The starting design was a nanobody modelled against a GCN5-related N-acetyltransferase from Bacillota, lying across a helix of the target and the loops nearby. All structures and binding outcomes described here were computed rather than measured, and may be mistaken.

Target sequence: MTDNNNLVFPKLETDRLILKEMLIEDAASIFHIFADEEIMKDYGRFPMKSIEEAESLIAMFDENSKNGKGIRWGILLKEENKIIGTCGYHNWNKRHSRAEIGYELSKDAWRKGYIKEAVKAIIDYGYEIMDLNRIEAVVYPENEASIRSLINHGFMKEGLLEEYAFFRNVYQDLIMFSLLKKNWLKK

Starting nanobody: QVQLVESGGGMVQPGGSLRLSCAASGFNFNQFIMSWVRRAPGKGPEWVSDISKSANRTWYADSVKGRFTISRDNAKNTLYLQMNSLKPEDTALYYCARDFSLRFFSEDHWGQGTQVTVSS

A model of the two together, with the target as the first chain:
């Protein structure tokens, strides 16, 4: 692996946020976010049970970035110098120029426009730097907040993916949303 | 690329024991929590056990607690599951998994599995 020339992590900056590489030192902040039952309820997932899961997650994000499969930023709130969430892309398919977007924010940071700010920054990065043509999102039908957020960012509902995921012994539906580059350019 | 290869399954009588192994390659094994997951006939995946990257903490599903012991050898990139006091309901295809608890962020990585059959 070459040092920084091929693996310089792209730091992004917005009005109130720094989107930065997550390092092992950030594990406690990440654990705090993903151990929260209310946050994980919105994602239909079990809360993290230990800081070691956060360390494993950071290692996975680093591996995906190095292998060109995705990129995940920690969302640092400048005012508090504190990681308040994560955002980024996974399932990056370079041949077909598409990736799946995901994001989450700690409960204390909700309803302050931070997600809108962060998501706008990474969408711009996806189209301008990653050369994407299509950004996808899949959400549980019950996750009304995520659905509203996607629509507010210009995503279009494409359809129901019936029994797309298996969780808690139940096959569950997901909804596919997309934002195409041609529609992003109209903004 | 991530490769996980399970072995050690077989047929055993109720009350018997088996030890499963999982050889890992293609990633920094000692940086990840590792899991055992099983899939009984006609059912979806069921989490069995996790072990921290340094092996200083372990977790178990209630259904196996006290009977199964997860362990790892980071020098050999190998994960183990010692299964004692086996019951017919433990019959399943057993998988070694990385990222199982994190599967929403990425596809989890797991092997082809090893069959454990517990029957009279």
């Amino acid at each position: 692996m070459t040092d920084n020339n091929n693996l310089v992590f792209p730091k992004l900056e917005t009005d109130r946020l720094i989107l930065k590489e997550m390092l092992i030192e950030d594990a406690a902040s990440i654990f705090h976010i993903f151990a929260d039952e209310e946050i994980m309820k919105d994602y239909g997932r079990f809360p993290m049970k230990s800081i070691e899961e956060a360390e494993s997650l950071i290692a996975m994000f680093d591996e995906n970035s190095k292998n060109g499969k995705g990129i995940r930023w920690g969302i640092l709130l400048k005012e508090e110098n504190k990681i308040i969430g994560t955002c980024g892309y996974h399932n990056w398919n370079k041949r077909h120029s598409r990736a799946e977007i995901g994001y989450e924010l700690s409960k204390d940071a909700w309803r302050k426009g931070y997600i809108k700010e962060a998501v706008k920054a990474i969408i711009d990065y996806g189209y301008e730097i990653m050369d994407l043509n299509r950004i996808e999102a899949v959400v549980y039908p019950e996750n009304e907040a995520s659905i509203r957020s996607l629509i507010n960012h210009g995503f279009m509902k494409e359809g129901l993916l019936e029994e797309y995921a298996f969780f808690r012994n139940v096959y569950q539906d997901l909804i596919m949303f997309s934002l195409l580059k041609k529609n992003w350019l109209k903004k | 690329q991530v490769q996980l290869v399970e072995s050690g399954g077989g047929m055993v009588q109720p009350g018997g024991s088996l030890r499963l192994s999982c050889a890992a390659s293609g990633f920094n094994f000692n940086q990840f929590i590792m899991s055992w997951v099983r899939r009984a006939p006609g059912k979806g995946p069921e989490w069995v056990s996790d072990i921290s990257k340094s092996a200083n903490r372990t977790w178990y599903a209630d259904s196996v607690k006290g009977r199964f012991t997860i362990s790892r050898d980071n020098a050999k990139n190998t994960l183990y599951l010692q299964m004692n006091s086996l019951k017919p309901e433990d019959t399943a295809l057993y998988y070694c998994a990385r990222d199982f608890s994190l599967r929403f962020f990425s596809e989890d990585h797991w092997g082809q599995g090893t069959q454990v059959t517990v029957s009279s």

With each chain numbered sequentially, the target helix presented acidic E52, E53, E55 and E63 alongside nonpolar L57, A59 and M60. The binder's CDR1 rested on this helix, CDR2 met its acidic beginning and the preceding K49 and S50, and CDR3 stretched from the helix toward target R45.

The CDR2 swap K53R left predicted affinity about the same. Arginine kept the lysine's salt bridge to target E55 and added some packing there, while binder R103 gained a hydrogen bond to the backbone of target F166. Either cation apparently served, and the starting design remained the current lead.

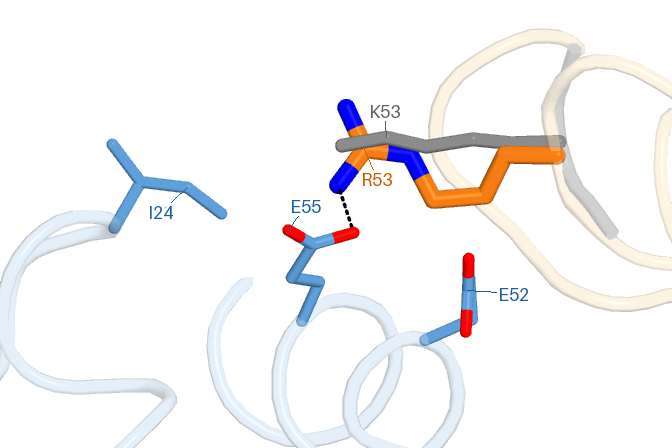
K53R is shown with the old side chain in gray, the new one in orange, and target I24, E52 and E55 in blue. The close-ups each come from a single predicted structure, whose polar contacts are dashed; the description keeps to bonds found in a majority of the models.

Combining I33R in CDR1 with L102T in CDR3 was predicted to impair binding severely. The isoleucine had lain against target E52 and E53, and the leucine against target S56, L57 and M60. The variant could not be placed reliably. Lost nonpolar packing was a plausible cause, though neither swap could be singled out.

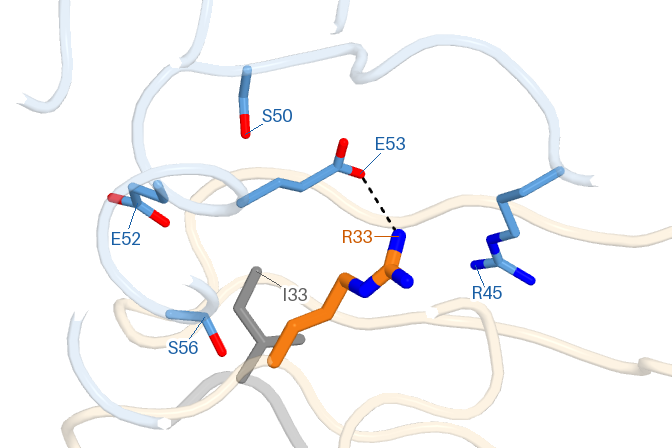
I33R is shown with target R45, S50, E52, E53 and S56.

F104E, in CDR3, was predicted to be harmless but no improvement. The ring had rested against target Y43 and R45, whereas glutamate only grazed R45 and formed no salt bridge. Binder F105 also lost contact with target M60, so these interactions seemed dispensable.

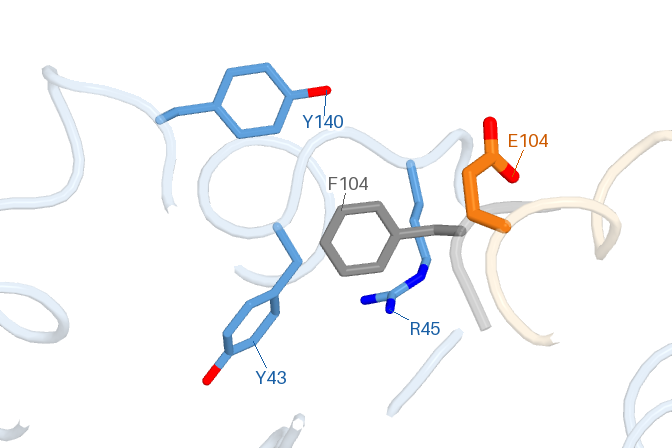
F104E appears beside target Y43, R45 and Y140.

A variant with W59Y in CDR2 and F105D in CDR3 was predicted to bind worse. The tryptophan had covered target K49 and S50, and the phenylalanine had sat among target F34, R45, L57, M60, F61 and R72. Burying a carboxylate among so many nonpolar groups may have been costly, but no dependable pose emerged, and the swaps were not separated.

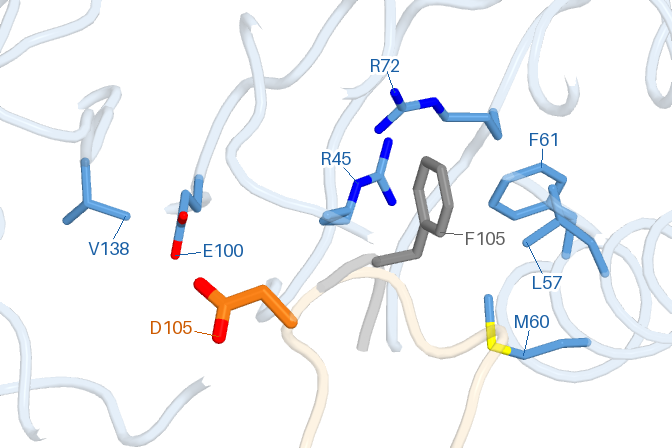
F105D, overlaid on the earlier pose, is shown with target R45, L57, M60, F61, R72, E100 and V138.

With F104Y, predicted affinity hardly moved. Tyrosine stayed against target R45 but no longer against Y43, and binder D99 gained a hydrogen bond to target S56. Like glutamate, it offered no advantage and was not kept.

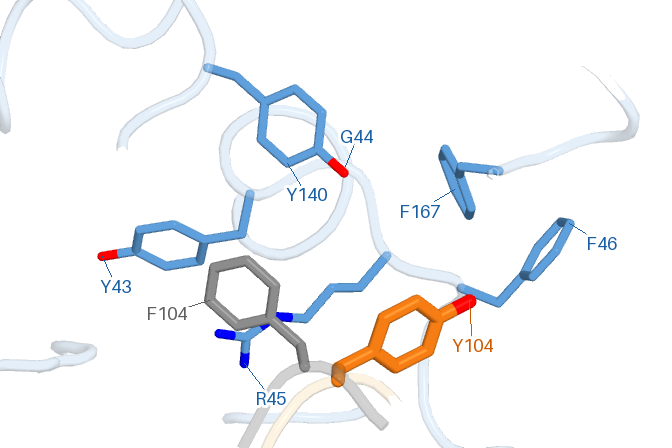
F104Y is drawn with target Y43, G44, R45, F46, Y140 and F167.

Q31K in CDR1 together with R103F in CDR3 was predicted to improve binding. Lysine brushed target S56 and A59 just as glutamine had. Phenylalanine lightly met target F166, where arginine had lacked a steady partner, and binder S106 gained a hydrogen bond to target N64. These modest changes did not reveal which swap mattered, and both were carried into the current lead.

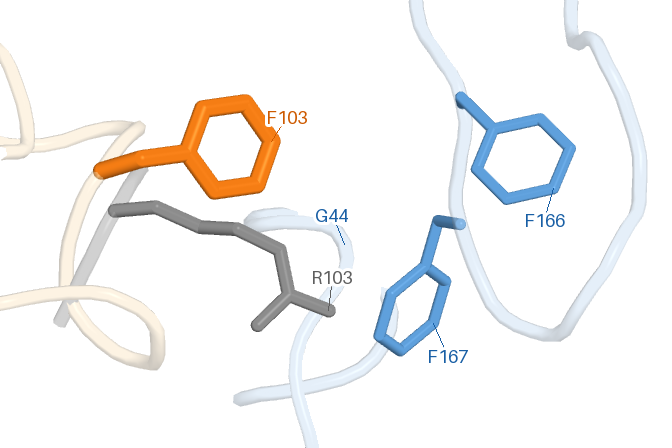
R103F is shown near target G44, F166 and F167.

Predicted affinity decreased sharply with D50V in CDR2. The aspartate had formed a salt bridge with target K49, despite lying close to the like charge of target E53. Valine could offer no such pairing, and the variant found no convincing placement, suggesting that the attraction had outweighed the repulsion.

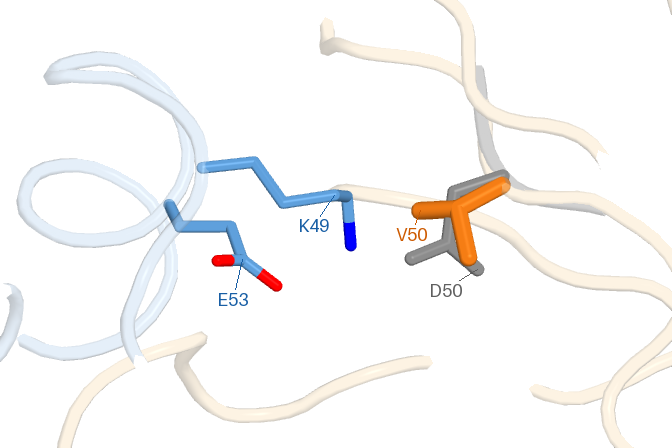
D50V, overlaid on the earlier pose, appears with target K49 and E53.

D50W with F104M was computed to be highly unfavorable. The swaps removed the aspartate paired with target K49 and the ring against target Y43, leaving the binding geometry uncertain. Since binder position 104 had tolerated other residues and position 50 had not, losing the aspartate was the likelier cause.

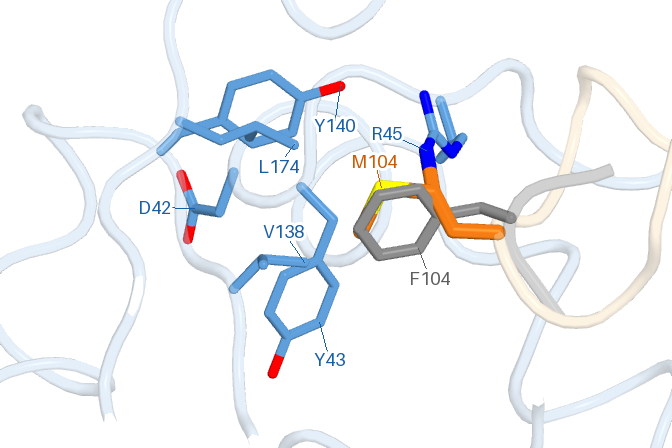
F104M is drawn with target D42, Y43, R45, V138, Y140 and L174.

F105T was predicted to be roughly neutral. The ring's contacts with target F34, L57 and F61 gave way to glancing ones with target N91 and E100 as the nanobody shifted. Binder F103 settled against target R45, while binder S106 lost its hold on target M60 and N64. The rearrangement may have compensated for the missing ring, but the current lead stood.

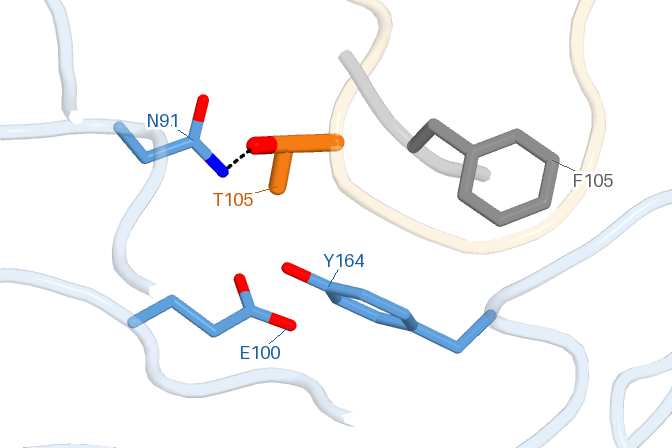
F105T is shown with target N91, E100 and Y164, the old binder overlaid on the new pose.

F105Y was predicted to impair binding. Tyrosine kept the ring's contacts, added packing with target R45 and M60, and formed hydrogen bonds to target R45, E104 and, through its backbone, N64. However, binder D99 left target M60 and approached the like charge of E53, and binder S106 lost its bond to target N64. Accommodating the hydroxyl may have cost more than the new contacts returned.

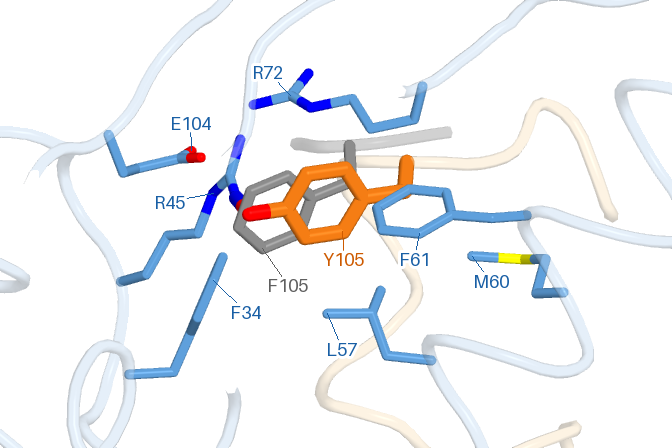
F105Y appears among target F34, R45, L57, M60, F61, R72 and E104.

The swap I33Y brought a large decrease in predicted affinity. Isoleucine had fitted against target E52, E53 and S56, with its backbone hydrogen-bonded to S56. The variant gave no trustworthy pose, perhaps because the larger ring could not fit so close to the helix.

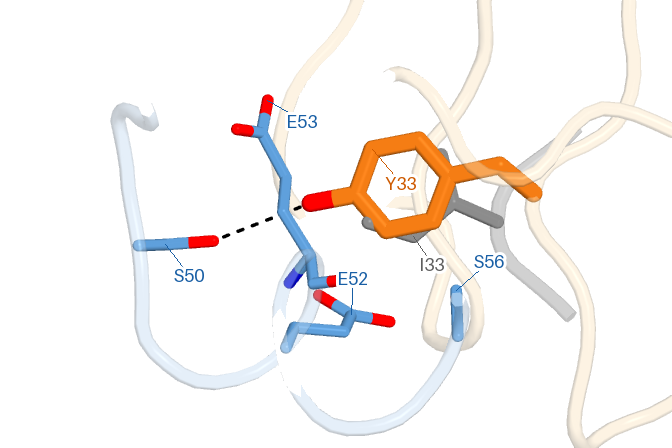
I33Y is shown with target S50, E52, E53 and S56.

The variant carrying R57H in CDR2 and L102A was predicted to bind much worse. Arginine had touched target S50 and paired with target E52, while leucine had rested on target L57. The new contacts could not be established. Both variants that shortened binder L102 fared badly, hinting that its bulk mattered, although each included another swap.

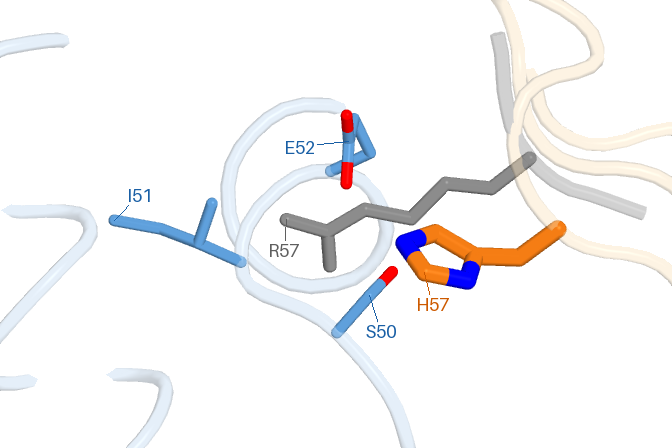
R57H is drawn beside target S50, I51 and E52.

Pairing I33R with F103G was predicted to be very harmful. It removed the isoleucine's close fit against the helix and the ring's light contact with target F166, and no reliable complex resulted. Glycine may have loosened CDR3, but a larger residue at binder position 33 had again accompanied a steep decline.

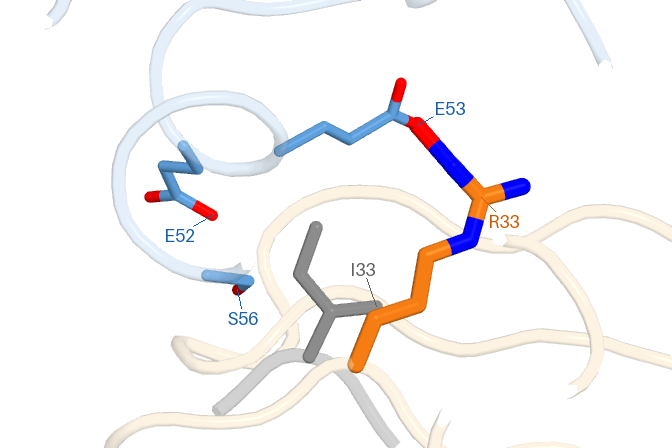
I33R appears with target E52, E53 and S56.

F32H in CDR1 with R57N was computed to be unfavorable. Histidine only skimmed target S56 and E63, where phenylalanine had covered target A59 and M60. Asparagine traded the salt bridge with target E52 for a hydrogen bond to target S50. New backbone hydrogen bonds, from binder K31 to target S56 and binder W47 to target N169, apparently fell short of compensating. Lost aromatic packing was a plausible but unisolated cause.

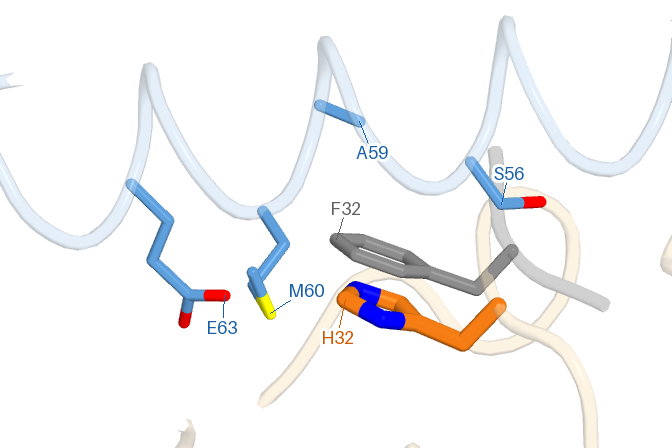
F32H is shown with target S56, A59, M60 and E63.

W59K combined with S101Y in CDR3 left predicted binding essentially unchanged. Lysine exchanged the packing against target K49 and S50 for a salt bridge to target E53, which no longer lay close to binder D50. Tyrosine lost the serine's hydrogen bonds to target R45 and E53 and found no steady partner. Gains and losses may have cancelled, and neither swap was retained.

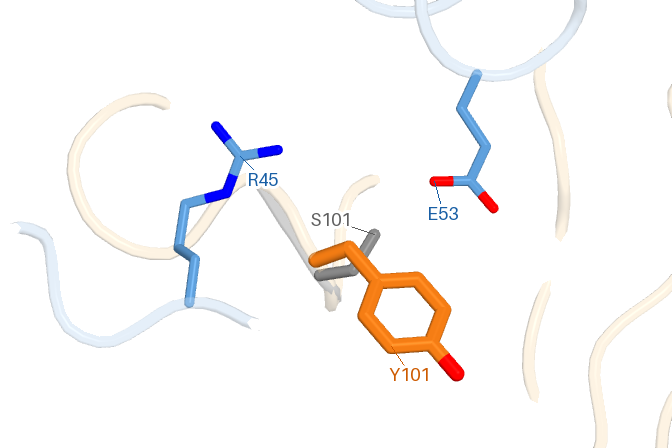
S101Y is drawn with target R45 and E53.

Predicted affinity increased greatly with R57E, which joined the current lead. Glutamate gave up the salt bridge to target E52, placing a like charge near it, and hydrogen-bonded to target S50. Meanwhile, binder K53 and S54 gained backbone hydrogen bonds to target E52. Charge pairing alone would have suggested the opposite outcome, and asparagine had also bonded to target S50 in an unfavorable variant. The benefit may therefore have come from the CDR2 backbone taking over as the partner of target E52.

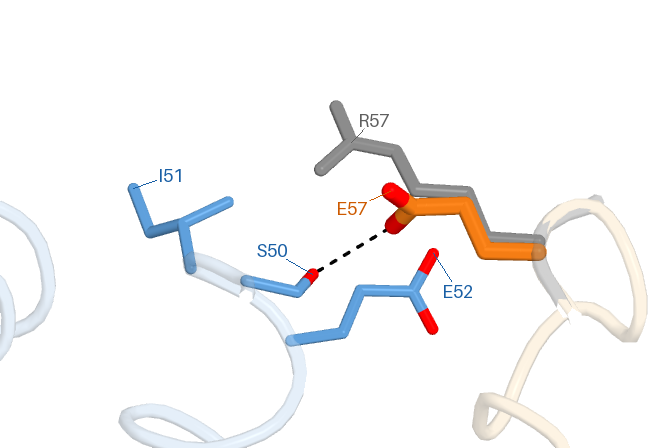
R57E appears beside target S50, I51 and E52.

The best design overall carried Q31K, R57E and R103F. It had a confidently modelled interface and was predicted to bind far better than the starting nanobody.

Final sequence: QVQLVESGGGMVQPGGSLRLSCAASGFNFNKFIMSWVRRAPGKGPEWVSDISKSANETWYADSVKGRFTISRDNAKNTLYLQMNSLKPEDTALYYCARDFSLFFFSEDHWGQGTQVTVSS

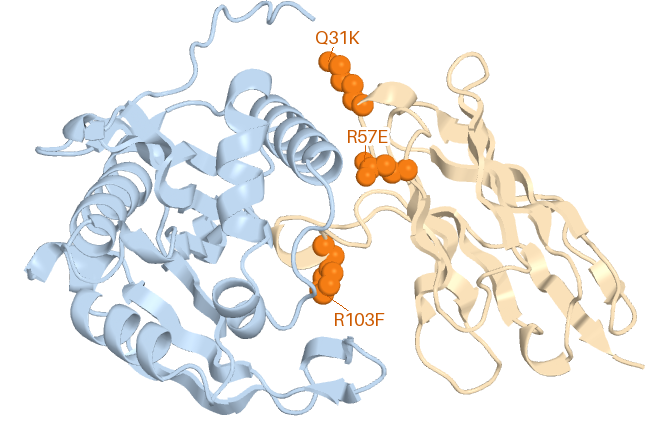
The whole final complex is shown with the target in pale blue, the binder in pale orange, and side chains that differ from the start as orange spheres.

The predictions favored a binder that gripped the beginning of the target helix with polar groups and covered its length with nonpolar ones. In CDR2, this meant an aspartate at position 50 for target K49, a cation at 53 for target E55, and a glutamate at 57 bonded to target S50, with binder residues 52 to 54 hydrogen-bonding to target E52. Along the helix, they favored isoleucine at binder position 33 and, less certainly, phenylalanine at 32 and leucine at 102. Binder K31 and F103 were supported only as a pair, while binder R98, paired with target E63, was never varied.

Binder position 104 was permissive, and 105 accepted threonine with a shifted pose but disfavored tyrosine. The changes most clearly to avoid were removing the charge at binder position 50 and enlarging residue 33, with shortening residue 102 also suspect. Neither extra contacts nor an individual salt bridge guaranteed better predicted binding.